The target was the Hpt protein from Halorhodospira.

Target sequence: MSDRPVIDLEELLDNIGRDEQLADMLLERIQQDLPVRLATLRDALDRGDPEAAHQVSHPIKGALASVRAVEARECARNLDDAARTGDLATARACLPGLEQAAERLEAAIKARRARTS

Starting nanobody, numbered sequentially along its chain: QVQLVESGGGLVQAGGSLRLSCAASGRTSSSYVMGWFRRAPGKEREFVATIIWDSGYTFYTDSVKGRFTISRDHAKNTVSLQMNSLRPEDTAVYYCAAISIYDLLNPNAENGYWGQGTRVTVSA

All structures and binding outcomes described here were computed predictions, and none was measured in an experiment.

## Design 1: I99->L + L105->G

The I99->L + L105->G variant was predicted to engage the target more strongly than the starting binder did, and it became the current lead. Both replacements lay in the CDR3 loop. Position 99 made no lasting target contact with either side chain. Binder L105 had rested against target I16, a contact that glycine gave up, and binder F59 also drew away from target D19. These losses did not explain the gain.

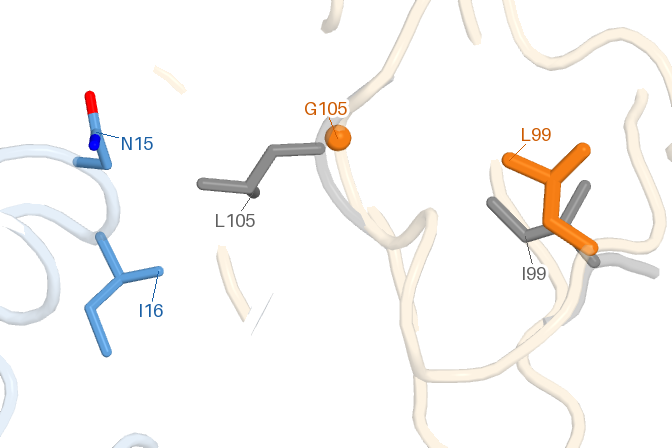
The I99->L + L105->G replacements with target N15 and I16, showing old side chains in gray, new ones in orange and target residues in blue. Dashes in these pictures mark polar contacts in a single prediction; the text goes by what most predictions agree on, which may be fewer bonds.

## Design 2: N111->D

The binder bearing N111->D was modelled to bind about as tightly as the current lead, which was retained. In CDR3, N111 had no persistent partner on the target, and the similarly sized aspartate only grazed target H58. So marginal a contact apparently made little use of the new negative charge.

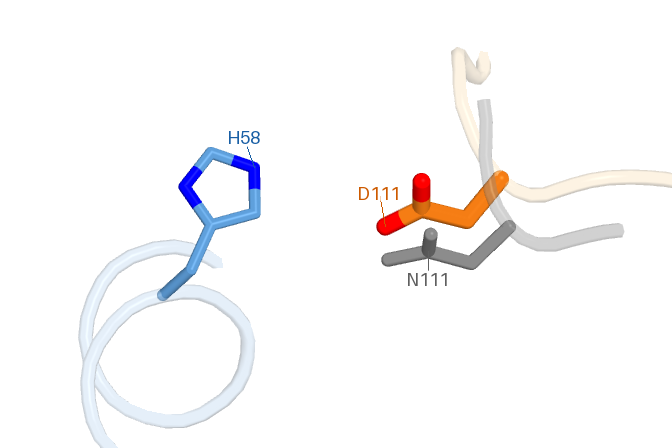
The N111->D replacement with target H58.

## Design 3: Y57->H

The predicted outcome of Y57->H was a much less stable complex than the current lead formed. Binder Y57, in CDR2, hydrogen-bonded to target D19 and lay against the helical residues Q21, L22 and M25. Histidine kept all these partners, although binder Y102 lost contact with target V67. The smaller, more polar ring may have covered the patch less well, but the contacts hardly accounted for so large a loss.

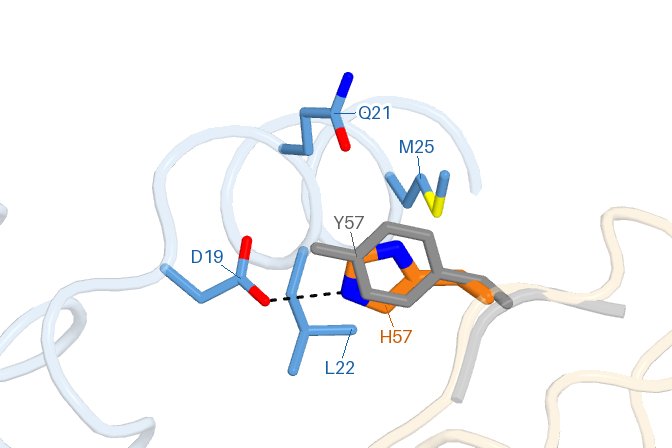
The Y57->H replacement with target D19, Q21, L22 and M25.

## Design 4: L99->I

The L99->I change seemed to hurt, lowering predicted binding relative to the current lead. It restored the original residue while keeping G105, and so showed that leucine at 99 was useful in its own right. Neither isomer made steady contact with the target. Isoleucine branches closer to the backbone and may have supported the shape of CDR3 less well. L99 was kept.

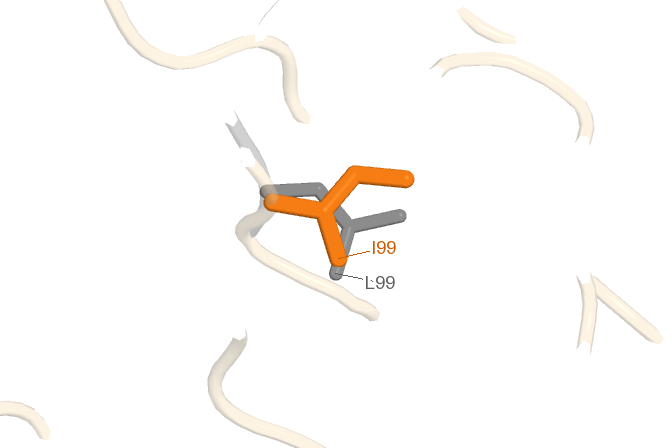
The L99->I replacement, with no target residue near enough to be shown.

## Design 5: L104->F + N111->D

The L104->F + N111->D variant was computed to engage the target less strongly than the current lead did. In CDR3, L104 had nestled against target L22 and L26, whereas phenylalanine met I16 and L22 and left L26. Position 111 held no contact before or after. Since N111->D alone had been neutral, the likelier cause was a bulky ring that fitted poorly against the target leucines.

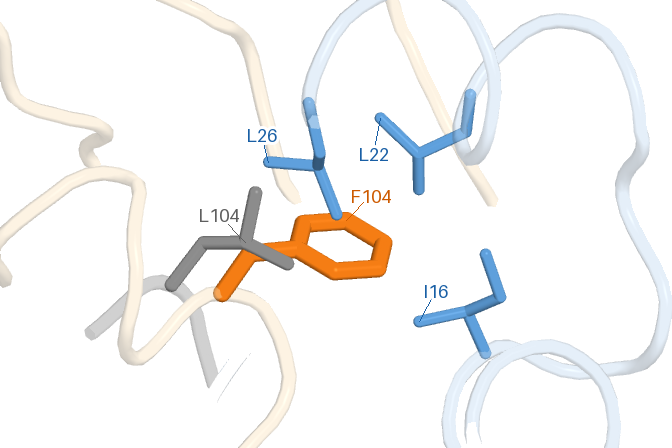
The L104->F replacement with target I16, L22 and L26.

## Design 6: D54->W + Y102->I

The binder bearing D54->W + Y102->I was expected to bind far less tightly than the current lead. D54, in CDR2, had only brushed target R29. Y102, in CDR3, had packed against target R29, I30, A63 and V67 and hydrogen-bonded to D33 and the backbone of R29 and I30, while its own backbone bonded to S66.

The variant could not be placed reliably on the target, so its contacts were unknown. Losing tyrosine's ring and hydroxyl was a plausible cause, but the large tryptophan could also have interfered.

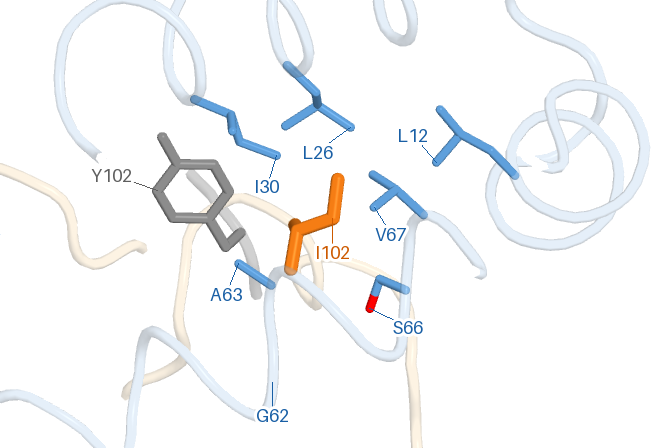
The Y102->I replacement with target residues including L26, I30, A63, S66 and V67.

## Design 7: Y102->H + L104->E

Together, Y102->H + L104->E greatly destabilized the modelled complex relative to the current lead. The binder adopted a different pose, in which neither new residue held a target contact. Both the network around binder Y102 and the packing of L104 against target L22 and L26 were gone. Histidine lacks tyrosine's reach, and a charged glutamate is poorly suited to a leucine surface, so either could have contributed.

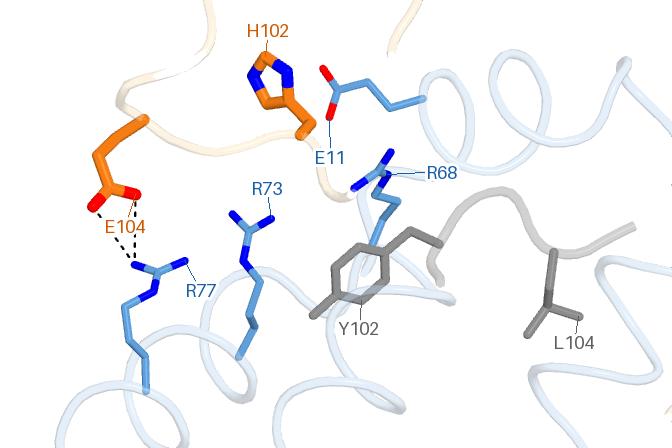
The Y102->H + L104->E replacements, with the old binder laid onto the new pose beside target E11, R68, R73 and R77.

## Design 8: Y57->F + Y102->W

The Y57->F + Y102->W change appeared to hurt badly, with predicted binding far below that of the current lead. No dependable pose emerged, even though both positions remained aromatic. Phenylalanine lacks the hydroxyl with which Y57 could bond to target D19, and tryptophan is wider than Y102 and places its polar group differently. Aromatic character alone was apparently insufficient at one or both sites.

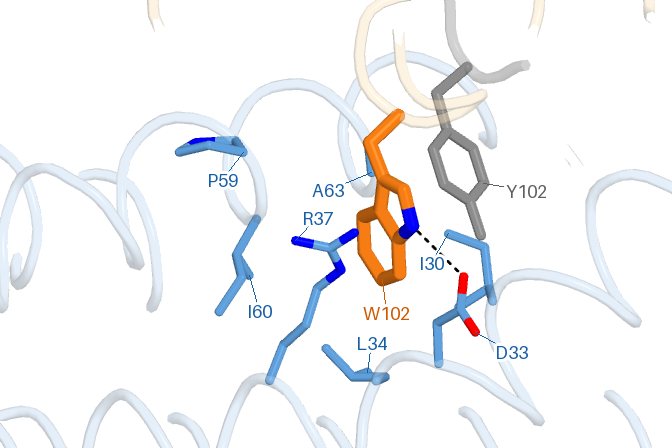
The Y102->W replacement with target residues including I30, D33, P59 and A63.

## Design 9: Y57->L

The Y57->L variant was predicted to engage the target far less strongly than the current lead did. Leucine kept neither the hydrogen bond to target D19 nor the packing against Q21, L22 and M25. The binder shifted, bringing its I101 against target M25 and taking its Y102 off target V67. This suggested that the site needed more than hydrophobicity, probably tyrosine's long, flat ring and polar tip.

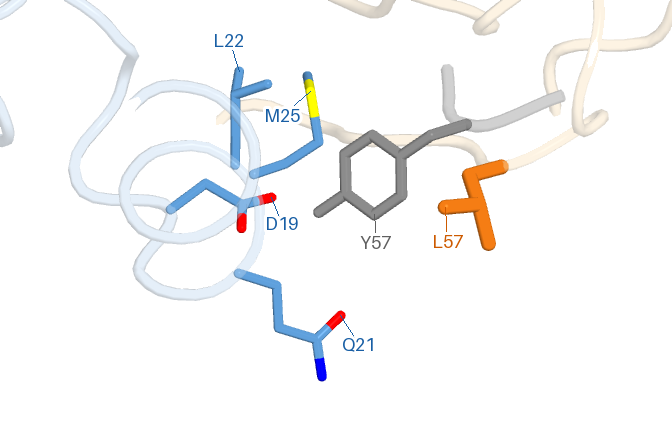
The Y57->L replacement with target D19, Q21, L22 and M25.

## Design 10: S55->D + L99->I

The binder bearing S55->D + L99->I was computed to bind much less tightly than the current lead, and its placement was uncertain. S55, in CDR2, had lightly touched target M25, while L99 had no regular partner. L99->I had already been harmful alone, though less severely. A charge beside the nonpolar methionine may have added to the cost, but there were no reliable contacts to confirm this.

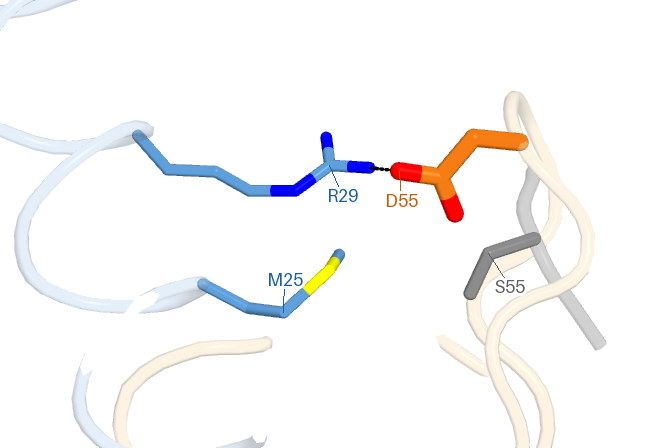
The S55->D replacement with target M25 and R29.

## Design 11: L104->I + N111->D

The predicted outcome of L104->I + N111->D was a more stable complex, and this design displaced the current lead. Isoleucine lay against target L22 and L26, as leucine had, while position 111 gained a hydrogen bond to target H58. Because N111->D alone had made no clear difference, the gain probably required I104, either for its own fit or for positioning the loop so that the aspartate could reach the histidine. Both replacements were carried forward.

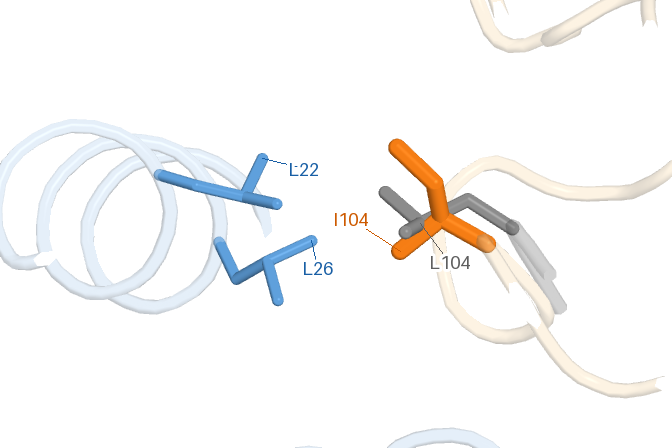
The L104->I replacement with target L22 and L26.

## Design 12: F59->M + Y102->R

The F59->M + Y102->R change seemed very damaging to predicted binding compared with the current lead, and it gave no trustworthy pose. F59, in CDR2, had covered target I16, G17 and L22, and Y102 had bridged the helical segments carrying target I30 and A63. Flexible chains replaced both rigid rings, and arginine brought a charge to a partly nonpolar site. Their separate effects could not be resolved.

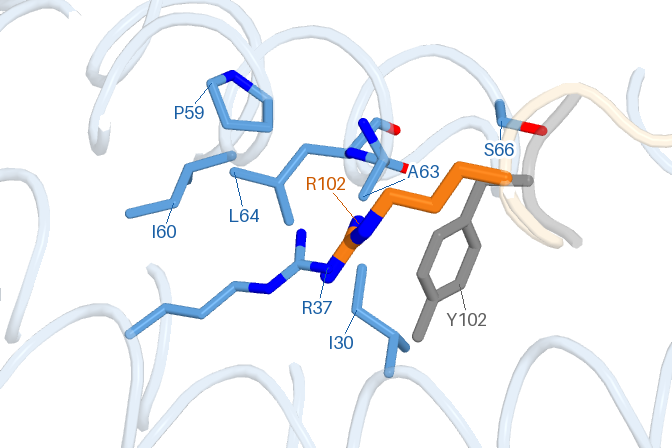
The Y102->R replacement, with the variant laid onto the earlier pose beside target residues including I30, R37, A63 and S66.

## Design 13: G105->N

The G105->N variant was modelled to engage the target more strongly than the current lead did, and it took over as lead. Where glycine had made no lasting contact, asparagine hydrogen-bonded to the backbone of target N15. Hydrogen bonds also appeared between binder S31 and target R29, and between binder E110 and target H58. A short amide is a good partner for exposed backbone, and this tether may have helped seat the rest of the interface.

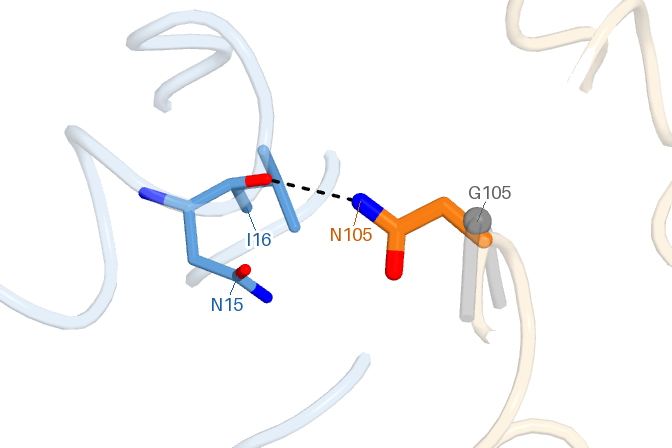
The G105->N replacement with target N15 and I16.

## Design 14: I101->H

The binder bearing I101->H was expected to bind far less tightly than the current lead. In CDR3, I101 had rested against target L26 and R29. Histidine stayed against R29 and even hydrogen-bonded to it, but it lost L26, and binder S31 lost its own bond to R29. The new polar contact apparently did not compensate for the hydrophobic packing and the bond that were surrendered.

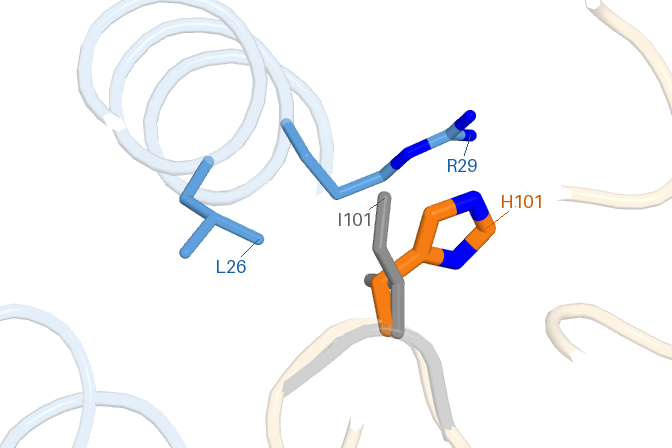
The I101->H replacement with target L26 and R29.

## Design 15: S31->G + Y102->L

In combination, S31->G + Y102->L strongly destabilized the computed complex relative to the current lead. Glycine removed the CDR1 hydrogen bond to target R29. Leucine at 102 lay against target R29, I30, D33 and A63, but made none of tyrosine's hydrogen bonds and no longer reached S66 or V67. The pose shifted, and binder I52 left target M25. Partial packing seemed a poor substitute for the lost bonds, although neither replacement could be singled out.

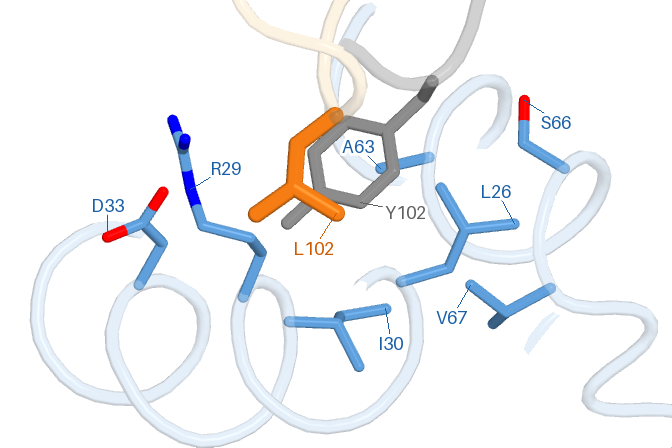
The Y102->L replacement with target residues including R29, I30, D33, A63 and S66.

## Design 16: L99->I + N105->F

The L99->I + N105->F change appeared to weaken predicted binding greatly against the current lead. Position 99 again made no steady contact. Phenylalanine exchanged the bond to the target N15 backbone for packing against I16 and L22. Meanwhile binder F59 lost target I16, and binder Y57 lost its packing against target D19 and L22 while gaining a bond to Q21. The new ring may have crowded CDR2, adding to the penalty already seen for I99.

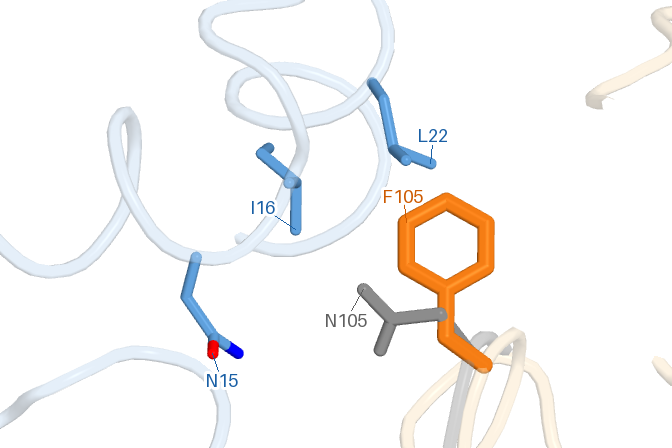
The N105->F replacement with target N15, I16 and L22.

## Design 17: F59->L + Y102->W

The F59->L + Y102->W variant was predicted to engage the target much less strongly than the current lead did. Leucine retained target L22 but lost I16. Tryptophan preserved tyrosine's packing and backbone bond to target S66, and even reached L26, yet lacked the hydrogen bonds to D33 and the backbone of R29 and I30. Binder I52 and E110 also parted from target M25 and H58, respectively. Broader packing apparently could not offset these combined losses.

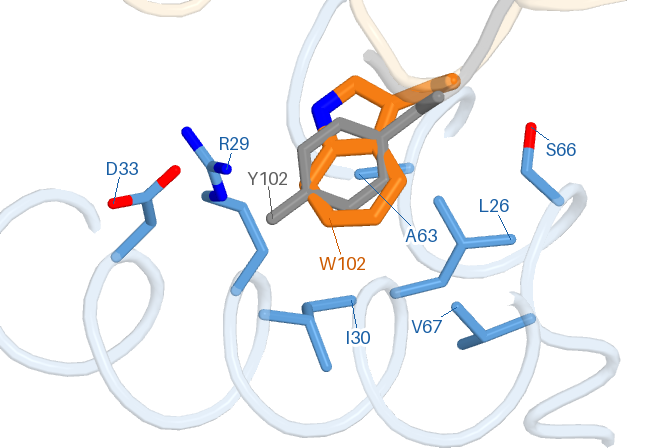
The Y102->W replacement with target residues including L26, R29, I30, D33 and S66.

## Design 18: Y57->N + N105->M

The binder bearing Y57->N + N105->M was computed to bind far less tightly than the current lead. Asparagine at 57 kept none of tyrosine's contacts, and methionine traded the bond to target N15 for packing against I16 and L22. Elsewhere, binder I101 moved from target L26 to M25, and binder S31 and F59 lost target R29 and I16, respectively. New hydrogen bonds from binder D103 to target S66 and from binder D111 to target H58 did not rescue the design. The earlier single replacements of Y57 made its loss a likely cause.

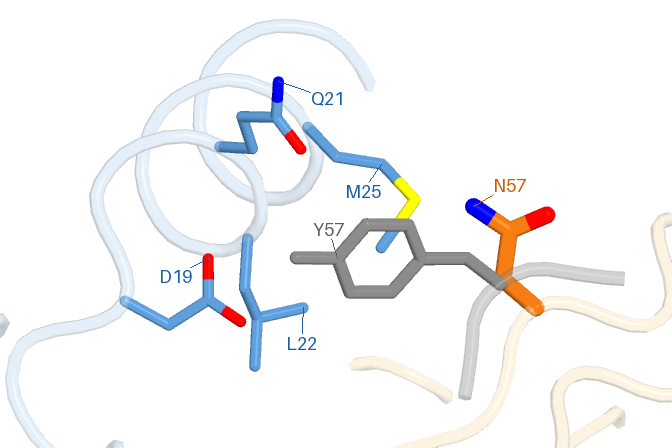
The Y57->N replacement with target D19, Q21, L22 and M25.

## The final design and the target's preferences

Design 13 was the best overall, with far stronger predicted binding than the starting nanobody and a confidently modelled interface. It carried I99->L + L104->I + L105->N + N111->D, all in CDR3.

Final sequence: QVQLVESGGGLVQAGGSLRLSCAASGRTSSSYVMGWFRRAPGKEREFVATIIWDSGYTFYTDSVKGRFTISRDHAKNTVSLQMNSLRPEDTAVYYCAALSIYDINNPNAEDGYWGQGTRVTVSA

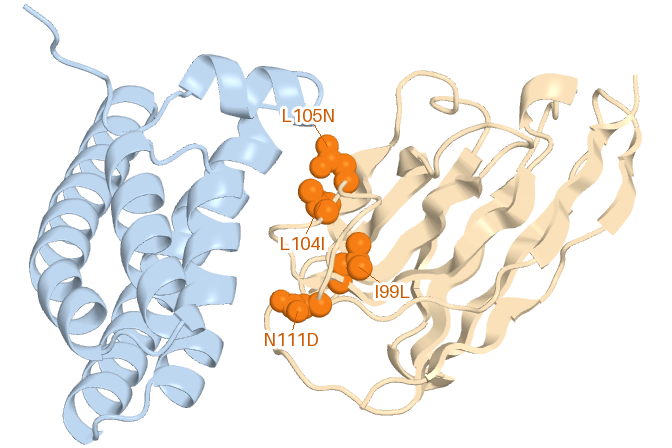
The whole final complex, with the target in pale blue, the binder in pale orange and side chains that differ from the start as orange spheres.

The predictions favored a binder anchored by tyrosines, whose rings packed against the target's helices while their hydroxyls could meet polar groups. Binder Y102 occupied the site formed by target R29, I30, D33, A63, S66 and V67, and binder Y57 spanned target D19, Q21, L22 and M25. Every design that replaced either fared far worse, although only Y57 was replaced on its own.

Around these anchors, the models favored nonpolar binder side chains over the target's I16, L22, M25 and L26, supplied by I52, F59, I101 and I104. Polar binder residues completed the interface, with S31 bonding to target R29, N105 to the backbone of target N15, and E110 to target H58. Leucine was preferred to isoleucine at binder position 99 despite making no steady contact.

The predictions argued against shorter side chains at binder position 57 and histidine at 101. On the weaker evidence of paired replacements, they also disfavored an aromatic or acidic residue at 104 and a large nonpolar one at 105. An added contact was generally of little value when it came at the expense of established packing and hydrogen bonds.